# Fitting an antibody to the lysines and exposed backbone of a BolA-like protein

The site on this BolA-like protein posed a problem of mixed chemistry. Lysines and glutamates lay among threonines, aromatic rings and stretches of accessible backbone. A binder for such a surface has to cover nonpolar patches while finding partners for the polar groups it takes away from water.

The target sequence: MSLKAKLEEALTKALKPTFLELIDQSGGCGPSFVIKIVSKQFTNVKLLERHRMVNSAIAEHMPLIHSVSMKCKTPEEFHTETQNM

The starting antibody Fv: VH: EVQLVESGGGLVQPGGSLRLSCAASGYSLKFSWVNWVRQAPGKGLEWVGDIYPSTGVTNYNQNFKDRFTISRDKSKNTAYLQMNSLRAEDTAVYYCARGGLNPIRARALEYWGQGTLVTVSS VL: DIQMTQSPSSLSASVGDRVTITCRASESIIRNGVNDLNWFQQKPGKAPKLLIYSASKLLSGVPSRFSGSGSGTDFTLTISSLQPEDFATYYCHQDYDSYWAFGQGTKVEIK

Structure prediction before any mutation:
Amino acid sequence: MSLKAKLEEALTKALKPTFLELIDQSGGCGPSFVIKIVSKQFTNVKLLERHRMVNSAIAEHMPLIHSVSMKCKTPEEFHTETQNM
Amino acid sequence: EVQLVESGGGLVQPGGSLRLSCAASGYSLKFSWVNWVRQAPGKGLEWVGDIYPSTGVTNYNQNFKDRFTISRDKSKNTAYLQMNSLRAEDTAVYYCARGGLNPIRARALEYWGQGTLVTVSS
Amino acid sequence: DIQMTQSPSSLSASVGDRVTITCRASESIIRNGVNDLNWFQQKPGKAPKLLIYSASKLLSGVPSRFSGSGSGTDFTLTISSLQPEDFATYYCHQDYDSYWAFGQGTKVEIK
Repeated sequence: MSLKAKLEEALTKALKPTFLELIDQSGGCGPSFVIKIVSKQFTNVKLLERHRMVNSAIAEHMPLIHSVSMKCKTPEEFHTETQNM
Repeated sequence: EVQLVESGGGLVQPGGSLRLSCAASGYSLKFSWVNWVRQAPGKGLEWVGDIYPSTGVTNYNQNFKDRFTISRDKSKNTAYLQMNSLRAEDTAVYYCARGGLNPIRARALEYWGQGTLVTVSS
Repeated sequence: DIQMTQSPSSLSASVGDRVTITCRASESIIRNGVNDLNWFQQKPGKAPKLLIYSASKLLSGVPSRFSGSGSGTDFTLTISSLQPEDFATYYCHQDYDSYWAFGQGTKVEIK
């Protein structure tokens, strides 16, 4: 199972997302990902803590990762954005 | 419209196996967990487990102790419930259900199929 | 696992009565101010129908005589004026953790 698939599995189990997308930006520098995740568990949670929740979910795999960036939204935040497109 | 249709129910002997299907139409899998819920005759609702079709991640009610396996086929927009080592107490109507299309209600079971009956008897 | 206990198991009431059904979770099911509790109605031979999500939010198309309240571990479904079509079994359900659970159900019978 690929590193991407392992990250997807970990995030799905930990955060029960309603939207999850990992963009693989890996190159010669090693595994790199952009994580877009929507979870009810982020409701009323400040951005720094959302990032900590994501990092905690993937902590087991972090030694294999060169870089990760993330966008963490509540269902309400995500819904509002899609209505404004 | 969103539709869920269960199939594969029937009569099976104790110790047997059966695979149920939940065919879905009219929705995006990205916003749903697909759930199996059963109801024995005259009894309450019992959650069996779920699957997130995008990643295949599953969770199970411990009462089934590895006898049941949930899977999916993304190309057919279908989830499955494989039931093994069936017992008389597994006799029930089996429903599939999913959350709402609105991300806000994506964990509430807004849409249900009509159910499929499984009878386990000798 | 979080267990859900409903009370009463059954009740009989007249049309026009105010009916209350309680649901208790074995552990708190509130996260960051949001209660992960849903209420369902089920009529004989039919699939369950969602009435209320997040403890108190009424699904579109559900009559306003239905309301939900409570927080943490103790929740209530109220029917303010019982109608003949409200004869059904009602279930609470938690979607808080990875292992979901329904209450045992409350059968409401019209006198």

Residues are numbered sequentially along each chain, without an antibody numbering scheme. All structures and outcomes here were computed rather than measured, with each change in binding reflecting how a prediction model judged that variant's interface.

At the start, heavy-chain loops reached the target's helix around Thr12, the segment from Lys16 to Phe19, and the helix around His79. The light chain met target residues Lys40 to Asn44. Each round made two replacements in the parent sequence, meaning the best design up to that point, and was compared with it.

## The strand edge and neighboring helix

Round 1 introduced heavy-chain F31N and A108V, giving a far better predicted binder. Phe31, in CDR-H1, had rested against the target's Phe19. Asn31 kept that contact and added a hydrogen bond to the backbone of target Leu20. An amide suits an exposed strand because it can pair with backbone groups, which a phenyl ring cannot. Position 108 made no lasting contact as either alanine or valine, so Asn31 offered the more visible explanation, though the replacements were not separated. Both entered the parent sequence.

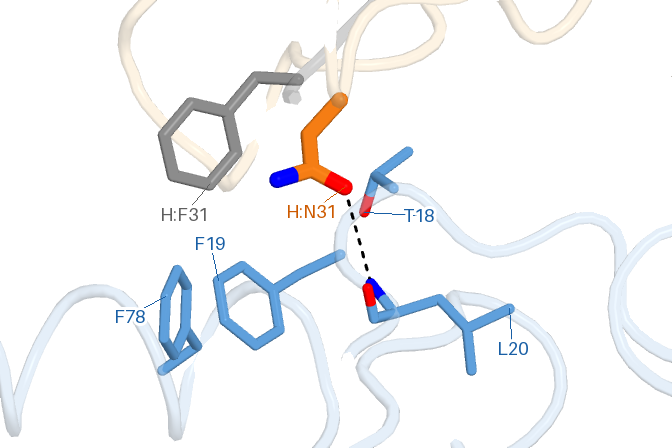
Heavy-chain F31N beside target Phe19 and Leu20, with the old side chain in gray, the new one in orange and target residues in blue. Here and below, any dashes link polar atoms that lie close in one sampled model; only those that persist from model to model count as bonds in the text.

With heavy-chain T55K and R107W in round 2, the design ranked about the same. In CDR-H2, Lys55 traded threonine's hydrogen bond to target Thr12 for a salt bridge with Glu8. In CDR-H3, Trp107 removed a positive charge near target Lys16 and lay against Lys40 and Pro75 instead. Heavy-chain Asn31 lost its bond to Leu20, however. Gains and losses may have canceled, and the parent sequence stayed.

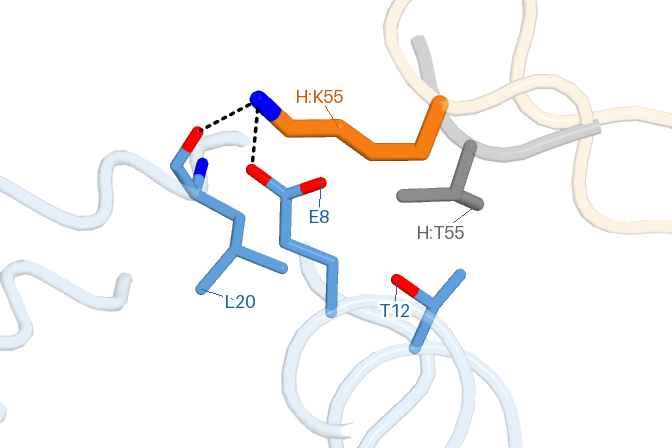
Heavy-chain T55K with target Glu8, Thr12 and Leu20.

Round 3 paired heavy-chain W33E with light-chain N32T, and the modelled interface deteriorated. Trp33 had covered target Thr12, Lys16 and Pro17 while hydrogen bonding to the Pro17 backbone. Glu33 held no stable contact, even with that lysine in the neighborhood. Light-chain Thr32 kept the bonds to target Thr43 and Asn44 and touched Val45, but dropped the bond to Gln41. Losing the broad indole ring was plausibly the greater cost.

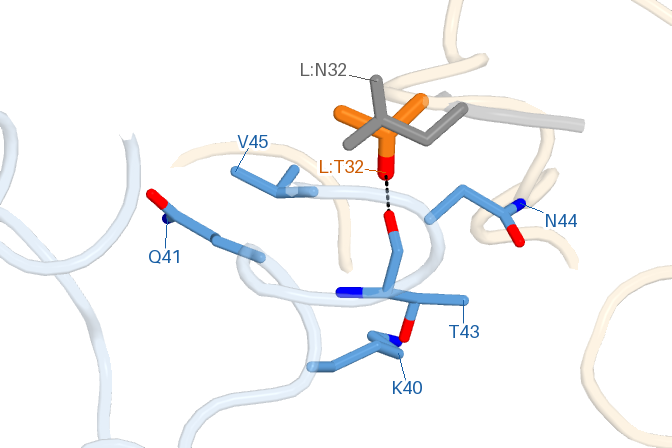
Light-chain N32T beside target Gln41, Thr43, Asn44 and Val45.

Heavy-chain V57E and R107K ranked far lower in round 4. Val57, in CDR-H2, had nestled against Glu9, Thr12 and Lys13 on the target helix. Glu57 formed a salt bridge with Lys13 but also brought its charge close to Glu9, a hazard wherever opposite charges sit one helical turn apart. Heavy-chain Lys107 retained only the Thr18 contact, and light-chain Asp95 lost its salt bridge to target Lys40.

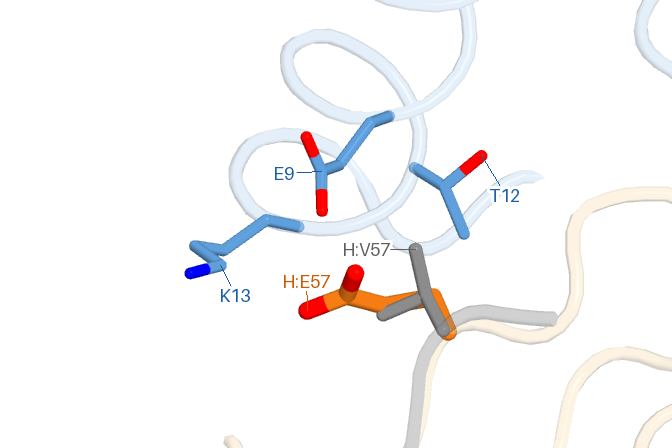
Heavy-chain V57E among target Glu9, Thr12 and Lys13.

Round 5, with heavy-chain N31S and N102V, produced a poorer predicted binder. Ser31 merely grazed target Thr18, apparently too short to preserve asparagine's contacts with Phe19 and Leu20. Heavy-chain Tyr52 also slipped off target Pro17. In CDR-H3, Val102 touched target His79 as asparagine had, leaving the strand edge as the likelier source of the decline.

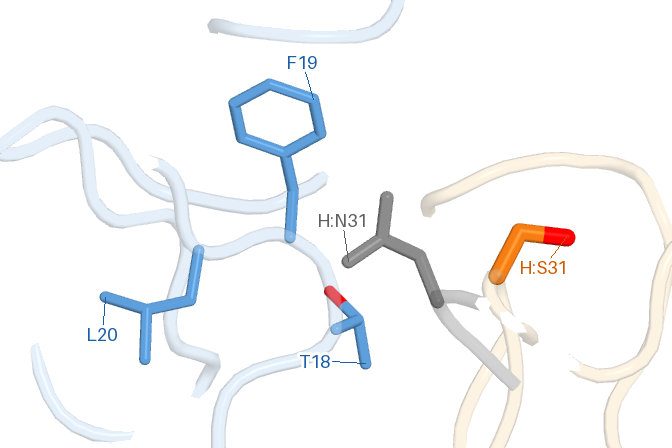
Heavy-chain N31S near target Thr18, Phe19 and Leu20.

The modelled interface deteriorated sharply in round 6, which tried heavy-chain N31Y and Y52H. Tyr31 spread across target Thr18, Phe19 and Phe78 but made no bond to Leu20. His52 stayed on Thr12 and exchanged tyrosine's packing against Pro17 for a hydrogen bond to its backbone. Light-chain Asn32 also lost its bond to target Thr43. The wider aromatic contact at position 31 evidently did not offset these changes.

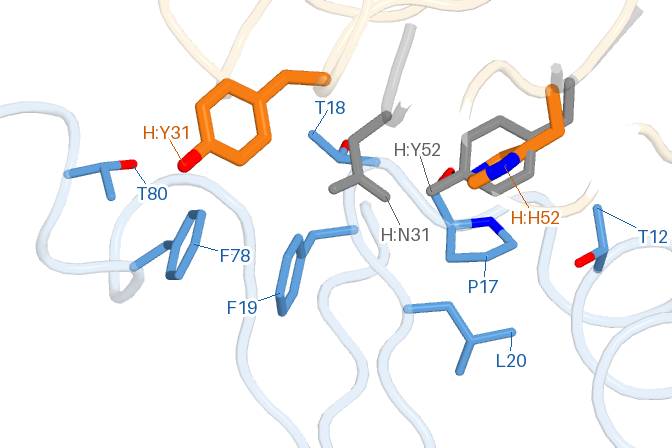
Heavy-chain Y52H and N31Y with target Thr12, Pro17, Phe19, Leu20 and Phe78.

## The helical faces under CDR-H2 and CDR-H3

In round 7, heavy-chain V57A and N102Q ranked much lower. The complex could not be placed with confidence, so no new contacts could be read. Alanine removed the methyl groups valine had presented to the target's Thr12 helix, and glutamine lengthened the side chain facing His79. Either could have contributed.

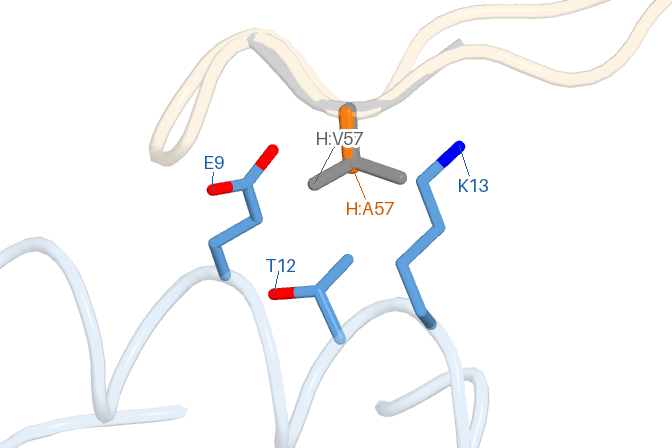
The site of heavy-chain V57A, with target Glu9, Thr12 and Lys13.

Heavy-chain V57I and P103I made round 8 a poorer predicted binder. Ile57 touched the same three target residues as valine. In CDR-H3, Ile103 kept proline's contacts with target Phe78 and His79 and added Thr18, Val38 and Pro75. The contacts alone did not explain the decline. Proline restricts backbone motion, so its removal may have loosened the loop.

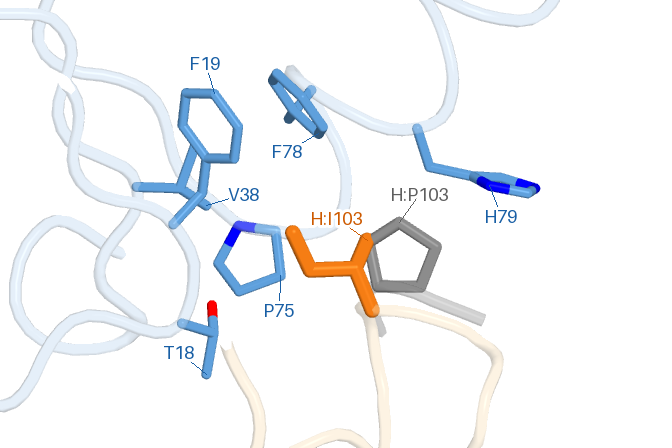
Heavy-chain P103I among target Thr18, Val38, Pro75, Phe78 and His79.

Round 9 combined heavy-chain N31L and T55E, and the design fell far down the ranking, with no reliable bound arrangement. Leucine lacks the amide that had reached the target's Leu20 backbone. Glutamate replaced a threonine bonded to target Thr12 and lying against Glu8, where another negative charge could be repelled. Without a trustworthy structure, both explanations remained conjecture.

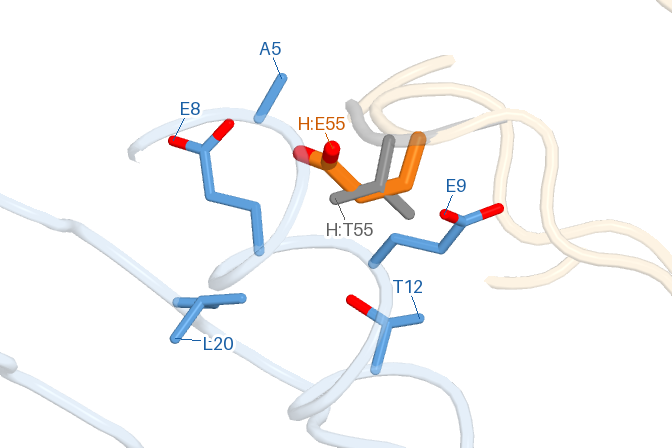
The site of heavy-chain T55E, with target Glu8, Glu9 and Thr12.

## Around Pro17 and the two lysines

For heavy-chain Y52W and light-chain V34L in round 10, the modelled interface deteriorated. Trp52 stayed on target Thr12 but shifted from Pro17 to Thr18, and heavy-chain Thr55 lost its hydrogen bond to Thr12. Light-chain Leu34 added a contact with target Lys40 to valine's contact with Thr43. The larger ring may have disturbed the fit of CDR-H2.

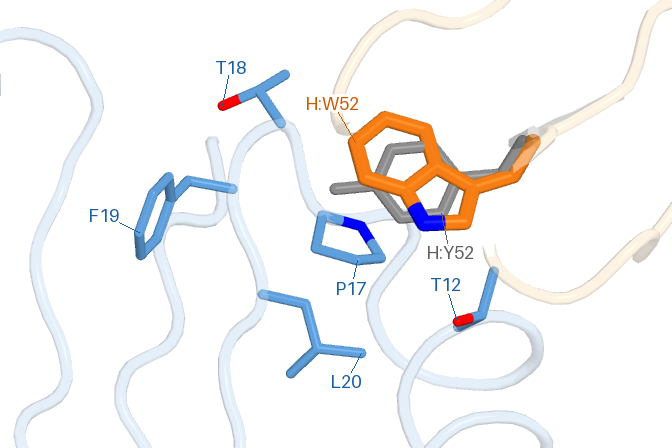
Heavy-chain Y52W beside target Thr12, Pro17 and Thr18.

Round 11 brought heavy-chain N102R and light-chain D36G, yielding a much poorer predicted binder whose position on the target was uncertain. Gly36 could not supply the salt bridge that aspartate had made from CDR-L1 to target Lys40, and Arg102 put a long, charged side chain where asparagine had met His79. Removing a lysine partner was a plausible cost, though it was not tested alone.

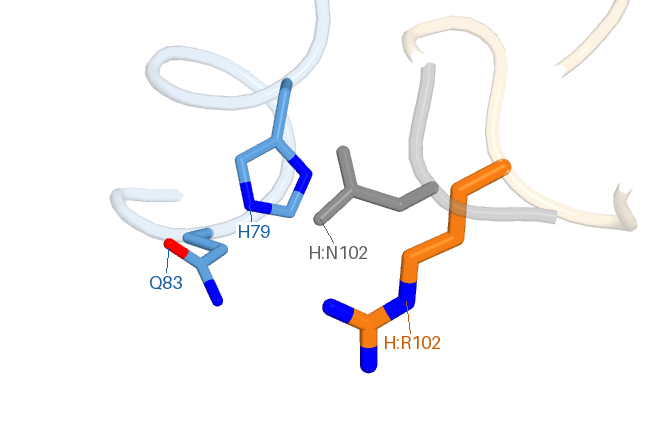
The site of heavy-chain N102R, with target His79 and Gln83.

Heavy-chain V57P and N59R ranked far lower in round 12. Pro57 preserved valine's contacts, while Arg59 pressed against target Lys16, which asparagine had only brushed. Heavy-chain Asn31 lost its bond to Leu20. Proline may have strained CDR-H2, and arginine may have crowded the lysine with positive charge.

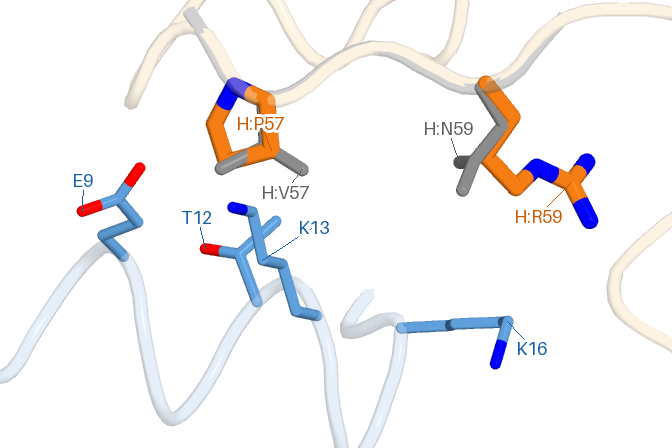
Heavy-chain V57P and N59R with target Glu9, Thr12, Lys13 and Lys16.

In round 13, heavy-chain S28T and light-chain W100D were introduced, and the modelled interface improved. Position 28 had no persistent target contact before or after. In CDR-L3, Trp100 had skimmed target Lys16, and Asp100 made no lasting contact. Heavy-chain Arg107 now lay near the like charge of target Lys40. These contacts did not account for the gain, although an extra carboxylate might have eased the positive charge in this region. Both replacements joined the parent sequence.

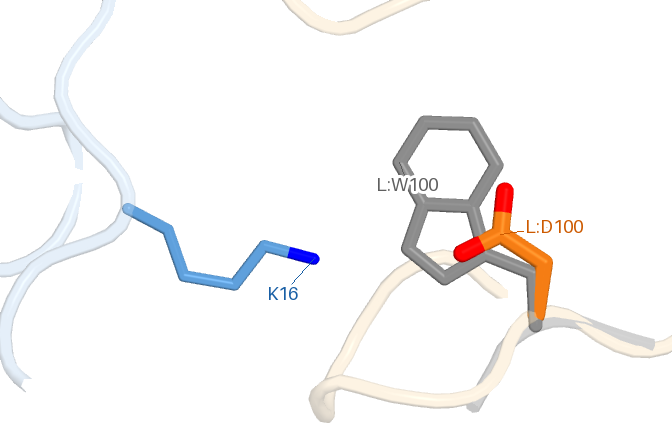
Light-chain W100D near target Lys16.

Round 14 tested heavy-chain W33Y and I104R, and the result was a far poorer predicted binder. Tyr33 kept the Lys16 contact and the bond to the Pro17 backbone but no longer covered target Thr12. Arg104 retained isoleucine's contacts with target Glu76 and His79 and added a salt bridge to Glu76. Exposed salt bridges compete with water, so this one may have offered little against the loss of nonpolar packing.

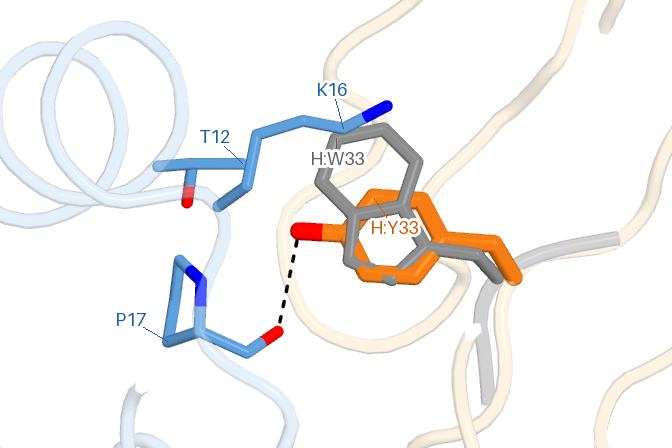
Heavy-chain W33Y with target Thr12, Lys16 and Pro17.

With heavy-chain N31T and Y52Q, round 15 ranked far lower. In the current parent sequence, Asn31 rested on target Phe19, while Tyr52 now supplied the hydrogen bond to the Leu20 backbone. Thr31 made only glancing contacts with Thr18 and Phe19. Gln52 kept Thr12 but lost both Pro17 and Leu20, and heavy-chain Thr55 came away from Thr12. Together, the replacements appeared to loosen the hold on both strand and helix.

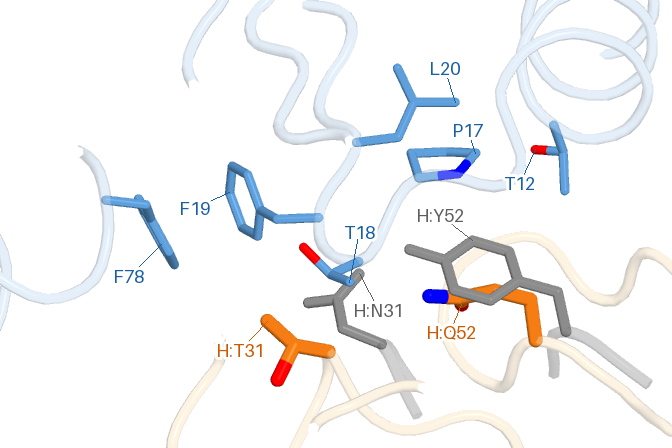
Heavy-chain Y52Q and N31T with target Thr12, Pro17, Thr18, Phe19 and Leu20.

## What the site wants from a binder

The best design came from round 13 and carried heavy-chain S28T, F31N and A108V with light-chain W100D. It was a far better predicted binder than the start, and its interface was modelled with confidence.

Its sequence: VH: EVQLVESGGGLVQPGGSLRLSCAASGYTLKNSWVNWVRQAPGKGLEWVGDIYPSTGVTNYNQNFKDRFTISRDKSKNTAYLQMNSLRAEDTAVYYCARGGLNPIRARVLEYWGQGTLVTVSS VL: DIQMTQSPSSLSASVGDRVTITCRASESIIRNGVNDLNWFQQKPGKAPKLLIYSASKLLSGVPSRFSGSGSGTDFTLTISSLQPEDFATYYCHQDYDSYDAFGQGTKVEIK

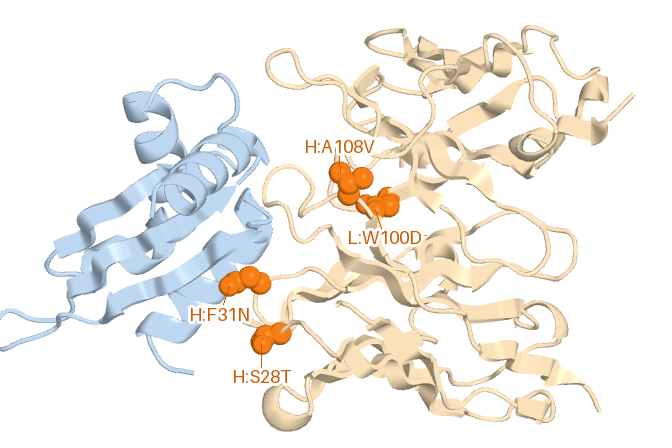
The final complex, with the target in pale blue, the binder in pale orange and side chains that differ from the start as orange spheres.

Because replacements always came in pairs, preferences at single positions remain inferences. Around target Thr12 to Leu20, the predictions favored heavy-chain Trp33 and Tyr52 for broad packing and backbone hydrogen bonds, Asn31 against Phe19, and a compact, neutral Val57 on the helix. Every variant that changed one of these four residues ranked lower. Heavy-chain position 55 appeared more flexible, with lysine tolerated in one pairing in place of threonine.

The favored designs also gave the target's lysines acidic partners: heavy-chain Asp50 for Lys16, and light-chain Asp36 and Asp95 for Lys40. Light-chain Asn32 hydrogen bonded to the loop at target Thr43 and Asn44, while heavy-chain Asn102, Pro103 and Ile104 fitted around His79.

The predictions argued against shrinking the aromatic side chains at heavy-chain 33 and 52, adding acid beside target Glu8 or Glu9, and crowding Lys16 with more positive charge. Extra bulk or a new salt bridge was not enough in itself. They favored keeping the close fit around Thr12 and Pro17, with a hydrogen-bond partner for the Leu20 backbone and carboxylates at both lysines.